Side-chain substitutions in a minibinder against BetI

The binder covers a mostly helical surface of BetI, a bacterial HTH-type transcriptional regulator. Leucines, methionines and small residues make much of this surface nonpolar, with charged side chains among them. The binder, 91 residues long, meets it with helices 3 and 4.

Target sequence: MRTSNRRKILDAIIAIVERDGITAVTFDAVAAETGLTRGGLLYHFPSREALILAAHQHLADQWEAGMEKIAGGKADTVEPAERDAAYIQSCAQMARRVELLMMLESAGEPDLDSLWQGVLDRWSPPVPDDDDPAALARFVARLAADGLWVHEAMSNRPLPAKLKERVCRELVTMAESMTRDSKNS

Starting binder sequence: SRFDNVKTLDDFRELLEFYRDFLNGIDPNVFVDDESGEGLFVLLIYHDVFSRLKKAGGLSSDEMQEVLNELQRILGRFYRRVERARRRARQ

The two are predicted to dock like this:
């Protein structure tokens, strides 16, 4: 674990955002949270913008690692159905309020938006190019999974575990529904 | 259409009023035999509102959270109406 000071800094940033919002992330606040000096922080992150970008990257990496665990491999090595299922399940299982708050704060910031969009592009069903029913079914399931993520990240009343599992199965079934028909033609 | 360009907090309040009225117009008994059918409506509405918040670009984080919190209340009331209908149907 030799990235431990970098990891401590990233965990502190996330804790500050969860507690006080992203505007509370300053070098002084992170120093207080970690016990590191300002100079020690600057060695790892030369600006506040670098701290924020690194926190976004860290959360995005955690989300992608979770999907890789669910799917059993990297996005470009697993089958589309396994990517779809991993994406849908991650929306239910890995939703955190801190991620939602950071996405809302970063709205319209191109570098931050691109970072999150990269994960989405690798894992989520794409916008259909044509009127292929299989592509449309996958995309509708993705839209619903995105809504599930928002619900679970925002909710003071998360879905009961059994209902959430059933919703995920139904969305996975929806994503696969037209693919079997297309393959039989 | 009415909601092609939702940008201001007032625009989002109108959007939420539309969704409230739309959901209030649905007979919850249509979901009695479909244990998760209402969930799709709820999830797609969450997606729509969140996507519009990110696209709008003019609201503060607090304002965007206010919109999502109100949406959660609207959708929660709808869930409870469906659950009551299911319980009545099982009696």
């Amino acid at each position: 674990m030799r990235t431990s000071n970098r990891r401590k800094i990233l965990d502190a940033i996330i804790a500050i955002v969860e507690r006080d919002g992203i505007t509370a992330v300053t070098f002084d606040a992170v120093a207080a949270e970690t016990g590191l000096t300002r100079g020690g922080l600057l060695y790892h992150f030369p600006s506040r913008e670098a701290l924020i970008l690194a926190a976004h990257q860290h959360l995005a990496d955690q989300w992608e690692a979770g999907m890789e665990k669910i799917a059993g491999g990297k996005a470009d090595t697993v089958e589309p159905a396994e990517r779809d299922a991993a994406y849908i399940q991650s929306c239910a299982q890995m939703a955190r309020r801190v991620e939602l708050l950071m996405m809302l704060e970063s709205a319209g910031e191109p570098d931050l938006d691109s970072l999150w969009q990269g994960v989405l592009d690798r894992w989520s069903p794409p916008v259909p190019d044509d009127d292929d029913p299989a592509a449309l079914a996958r995309f509708v399931a993705r839209l619903a999974a995105d809504g599930l993520w928002v619900h679970e990240a925002m909710s003071n009343r998360p879905l009961p575990a059994k209902l959430k599992e059933r919703v995920c199965r139904e969305l996975v079934t929806m994503a696969e529904s037209m693919t079997r028909d297309s393959k039989n033609s | 259409s009415r909601f092609d360009n939702v940008k201001t907090l007032d625009d989002f309040r109108e959007l939420l009023e539309f969704y409230r009225d739309f959901l209030n117009g649905i007979d919850p008994n249509v979901f009695v035999d479909d244990e998760s059918g209402e969930g799709l409506f709820v999830l797609l509405i969450y997606h729509d509102v969140f996507s519009r918040l990110k696209k709008a670009g003019g609201l503060s984080s607090d304002e965007m959270q206010e919109v999502l919190n109100e949406l959660q209340r609207i959708l929660g009331r709808f869930y409870r109406r469906v659950e009551r209908a299911r319980r009545r149907a099982r009696q």

No experiment stands behind the structures or binding outcomes described here; all are computed predictions. Each variant is made from the running best, initially the starting binder, and compared with it.

L68A renders the binder far less sticky toward the target in the prediction. On helix 4, the binder's L68 rests against target L100 and M154, and with alanine there the binder cannot be placed reliably. A methyl group is probably too short to bridge those nonpolar side chains. Leucine stays.

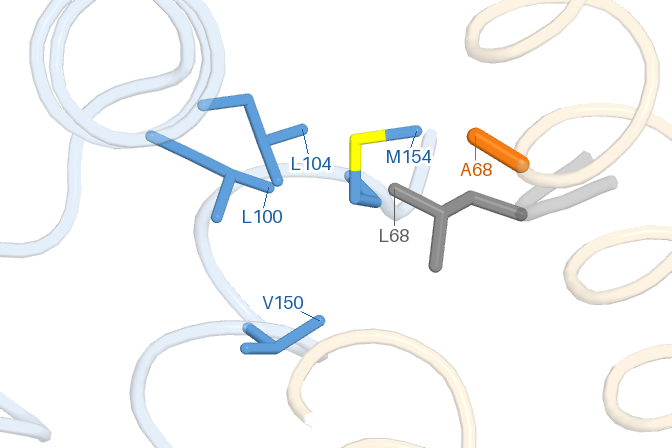
L68A with target L100, L104, V150 and M154, showing the old side chain in gray, the new one in orange and the target's residues in blue. Only one of the repeated predictions is pictured each time, with dashes for its possible hydrogen bonds; the text follows the consensus of the predictions, so the two can differ.

If L40I is applied to the binder, predicted binding stays about flat. This helix 3 position trades contact with target M174 for contact with target L171. One nonpolar partner seems to make up for the other here, and the running best is unchanged.

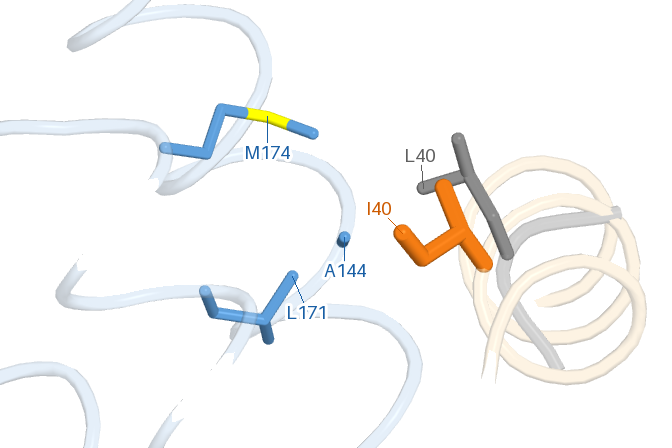
L40I with target A144, L171 and M174.

L43F is a large predicted loss for binding. The binder's L43, on helix 3, lies against target A144, G147 and L148, whereas the variant has no dependable bound arrangement. The ring may be hard to accommodate in this particular sequence, but there are no new contacts to confirm that. The substitution is not kept.

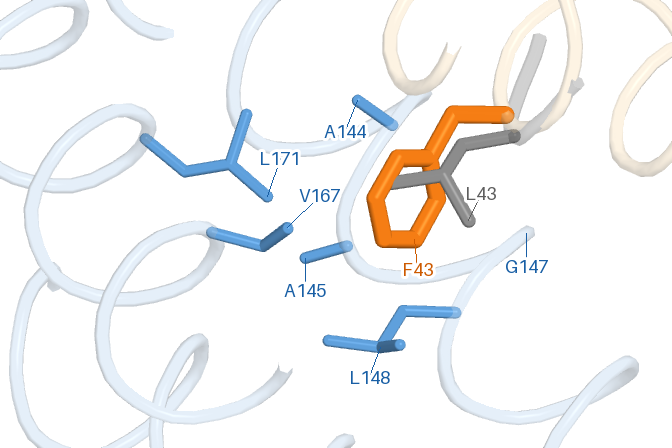
L43F laid onto the earlier design's pose, with target A144, G147, L148, V167 and L171.

L43I appears, by computation, to impair binding severely. Again no convincing complex forms to replace leucine's fit against target A144, G147 and L148. Isoleucine has the same size but branches next to the backbone, which suggests that shape matters at this site. The starting binder remains the running best.

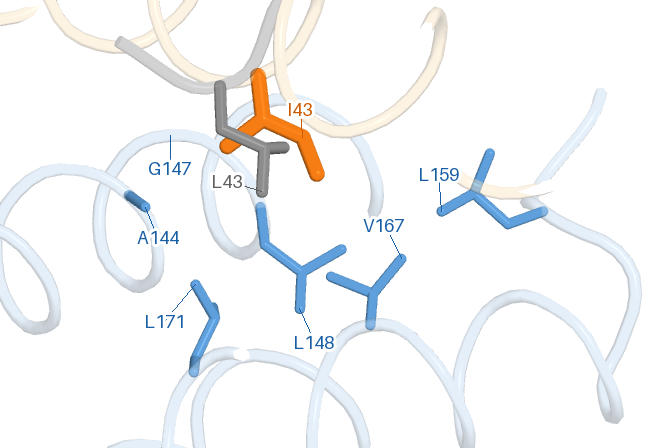
L43I with target A144, G147, L148, L159, V167 and L171.

With S61V and Y79H together, both on helix 4, binding rises sharply, per the model. Serine 61 hydrogen-bonds to target E105; valine gives up that bond but still touches E105 and adds target L104. Tyrosine 79 only grazes target L159, and histidine makes no lasting contact. The added nonpolar packing is a plausible cause, though neither substitution is tested alone. Both enter the running best.

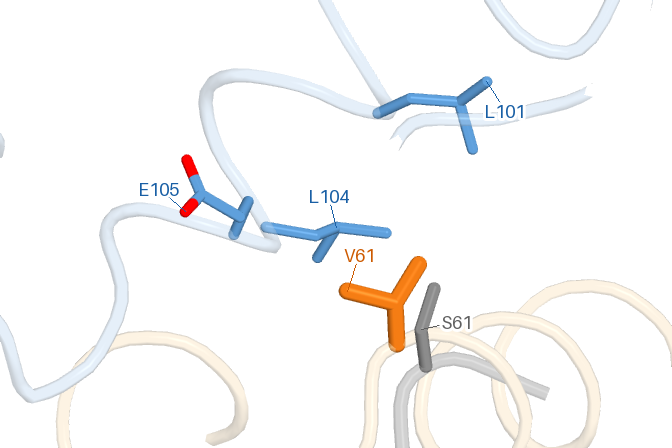
S61V with target L101, L104 and E105.

For the L40I variant of this new running best, predicted binding strength shrinks. Position 40 again shifts from target M174 to L171. This time the binder's Y46 also loses target V150, and its S36 exchanges a hydrogen bond to target E170 for simple packing. These knock-on changes may explain why a previously neutral substitution now carries a cost. L40 is retained.

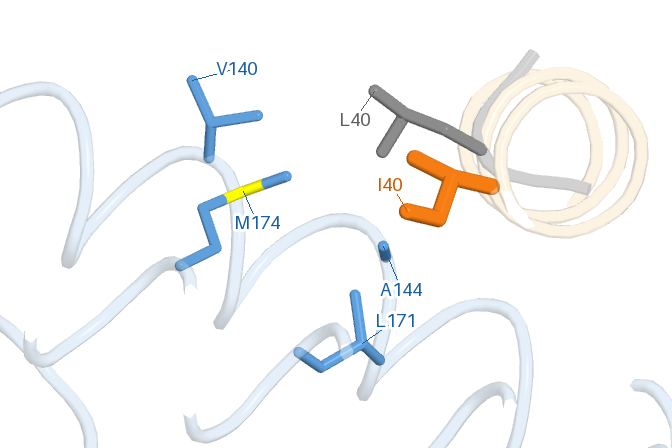
L40I with target V140, A144, L171 and M174.

L43F, now made alongside V61 and H79, renders the modelled binder stickier. Phenylalanine keeps leucine's contacts with target A144, G147 and L148 and extends to H151. Small alanine and glycine residues can leave room on a helix for a flat ring. The same substitution fared badly in the starting binder, so perhaps the helix 4 changes steady the complex enough for the ring to settle. F43 is carried forward.

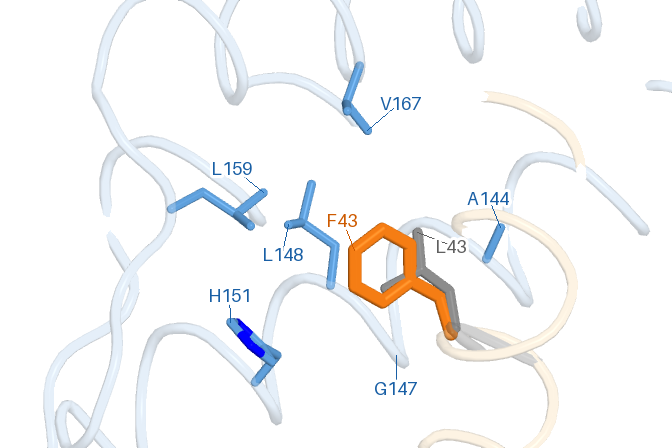
L43F with target A144, G147, L148, H151, L159 and V167.

If Q65L is applied, computed binding goes up. In the running best, this helix 4 glutamine leans on target L101, and leucine reaches both L101 and L104. A hydrocarbon side chain likely suits that pair of leucines better than a polar amide does. L65 joins the running best.

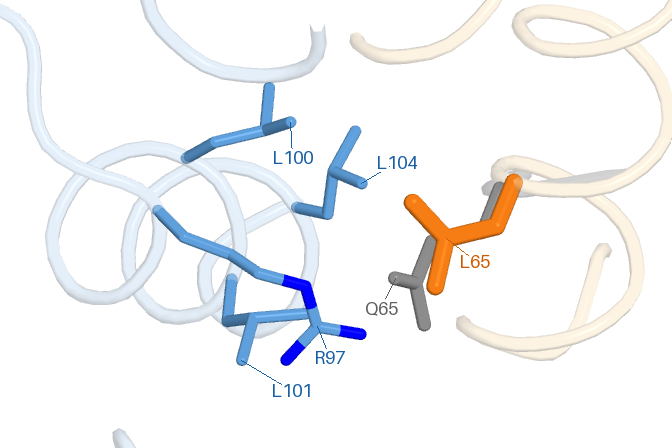
Q65L with target R97, L100, L101 and L104.

F43V is a heavy loss for predicted binding. Valine still meets target A144, G147 and L148 but falls short of H151, and the binder's L40 loses target M174. A new hydrogen bond from binder H47 to the backbone of target L143 does not compensate. Taken with L43I, this suggests that side chains branched near the backbone fit poorly here. F43 stays.

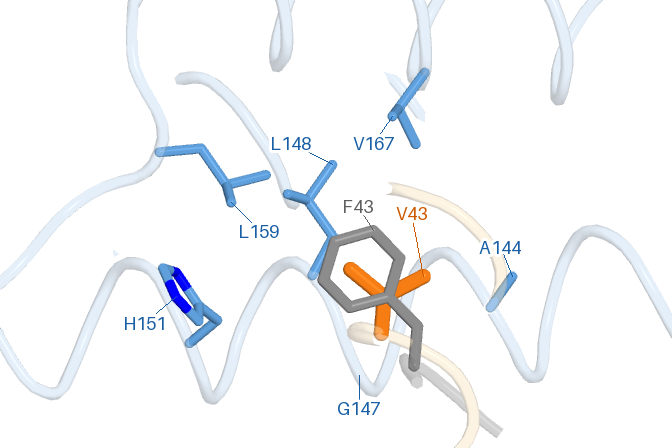
F43V with target A144, G147, L148, H151, L159 and V167.

V61F with Q72H appears to impair binding greatly in the model. On helix 4, phenylalanine 61 contacts target L101 in place of L104 and E105, while histidine 72 gives up glutamine's contact with target M154 and only brushes H151 and S155. The binder also loses the salt bridge from its K54 to target D113 and the contact of its L65 with target L104. The bulkier residues may displace the helix, but their effects cannot be separated. Neither is kept.

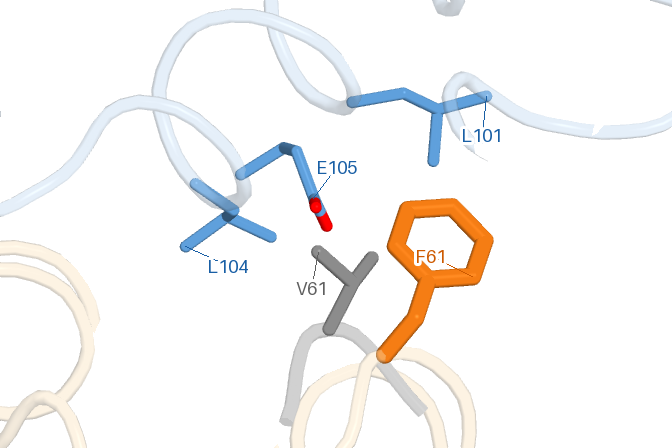
V61F with target L101, L104 and E105.

With H47F, binding drops, per the model. Either ring on helix 3 lies against target L143 and D146, and binder Q72 even gains a hydrogen bond to target N156, so the contacts do not explain the drop. Polar histidine may simply be the better neighbor for an aspartate. H47 is retained.

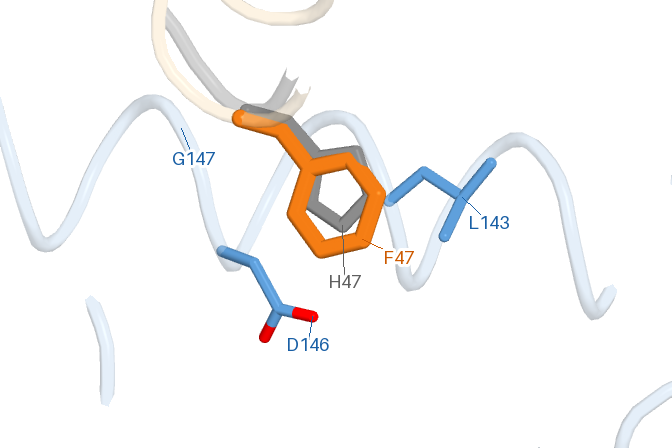
H47F with target L143, D146 and G147.

For the L44R variant, expected binding strength shrinks markedly. The helix 3 leucine sits against target L143 and A144, whereas arginine only skims these and V140. A charged group is costly to bury, which probably keeps it from settling on this nonpolar patch. Leucine stays.

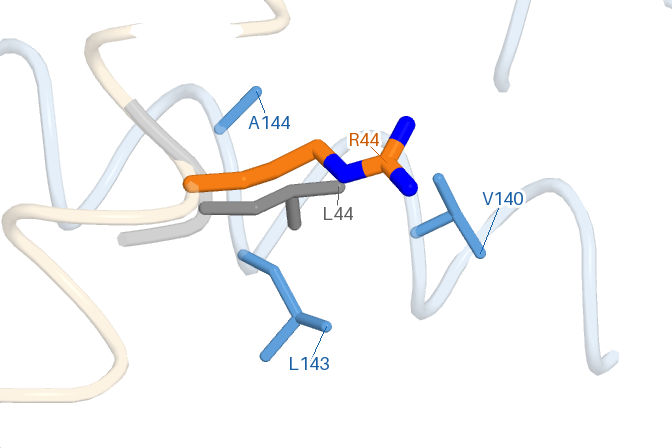
L44R with target V140, L143 and A144.

K54L and M64F together render the binder far less sticky in the prediction. Beforehand, K54 on helix 3 pairs with target D113, and M64 on helix 4 touches target L104 and A107. Afterward, the binder has no trustworthy placement. Losing the salt bridge could be responsible, as could replacing flexible methionine with a rigid ring. The pair is set aside.

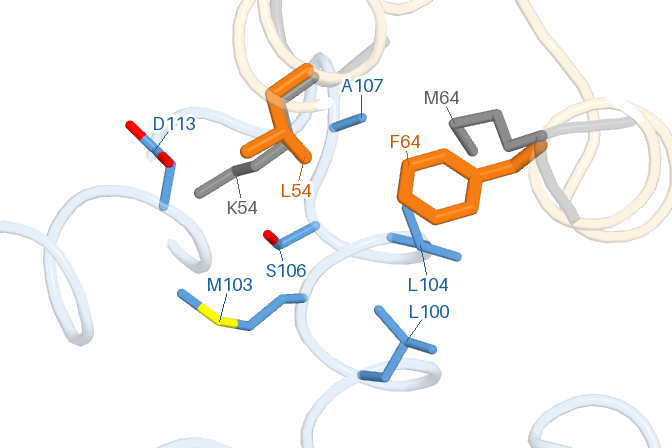
K54L and M64F laid onto the earlier design's pose, with target M103, L104, S106, A107 and D113.

If L44V and L65R are applied, predicted binding goes down steeply. Valine 44 keeps both target partners, L143 and A144. Arginine 65 keeps target L101 but loses L104 and brings a positive charge close to target R97. The salt bridge from binder K54 to target D113 also disappears, although binder F50 gains target M103. Charge repulsion is a reasonable suspect, but the shorter valine may contribute. Neither substitution is carried forward.

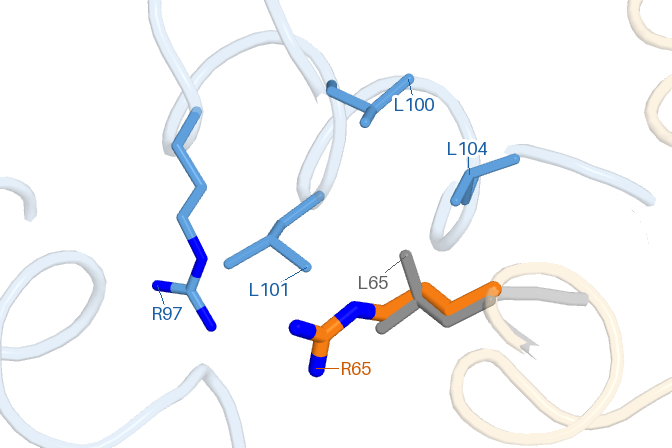
L65R with target R97, L100, L101 and L104.

S36V is a predicted gain for binding. On helix 3, serine has only glancing contact with target E170, while valine packs against it, possibly along the glutamate's nonpolar stem. The binder's E35 gains contact with target L163, and its L40 loses target M174. The added packing seems to outweigh that loss, and V36 is kept.

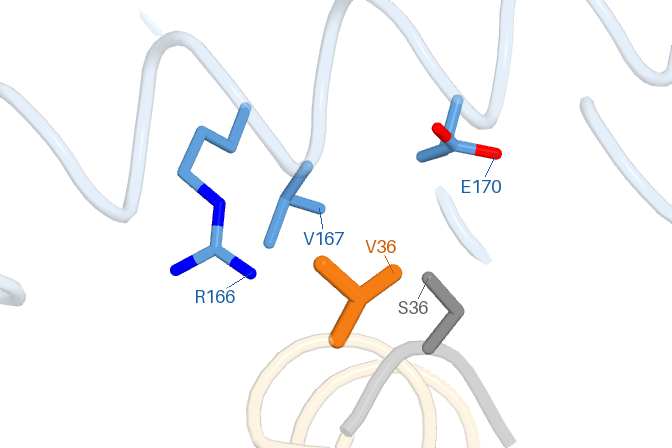
S36V with target R166, V167 and E170.

The best design overall carries S36V, L43F, S61V, Q65L and Y79H. It is predicted to bind far better than the starting binder, with a confidently modelled interface.

Final binder sequence: SRFDNVKTLDDFRELLEFYRDFLNGIDPNVFVDDEVGEGLFVFLIYHDVFSRLKKAGGLSVDEMLEVLNELQRILGRFHRRVERARRRARQ

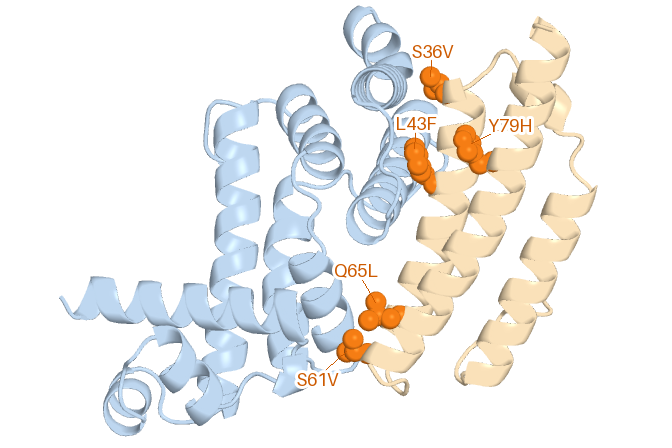
The whole final complex, with the target in pale blue, the binder in pale orange and the side chains that differ from the start as orange spheres.

Against this surface of BetI, the predictions favor well-fitted nonpolar side chains on both binder helices. On helix 3, that means valine at 36, leucines at 40 and 44, and phenylalanine at 43 over target A144 and G147, although the ring helps only in the background containing V61 and H79. The binder's Y46 and F50 extend the packing around target V150. On helix 4, the favored set is V61, M64, L65 and L68, all of which meet target L104 in the final design.

The predictions also favor keeping histidine at binder position 47, beside target D146, and the best design retains salt bridges from binder E35 to target R166 and from binder K54 to target D113. They disfavor alanine at 68, isoleucine or valine at 43, and arginine at 44. Less certainly, since these occur only in paired substitutions, they argue against bulky rings at 61 and 64 and a positive charge at 65, next to target R97.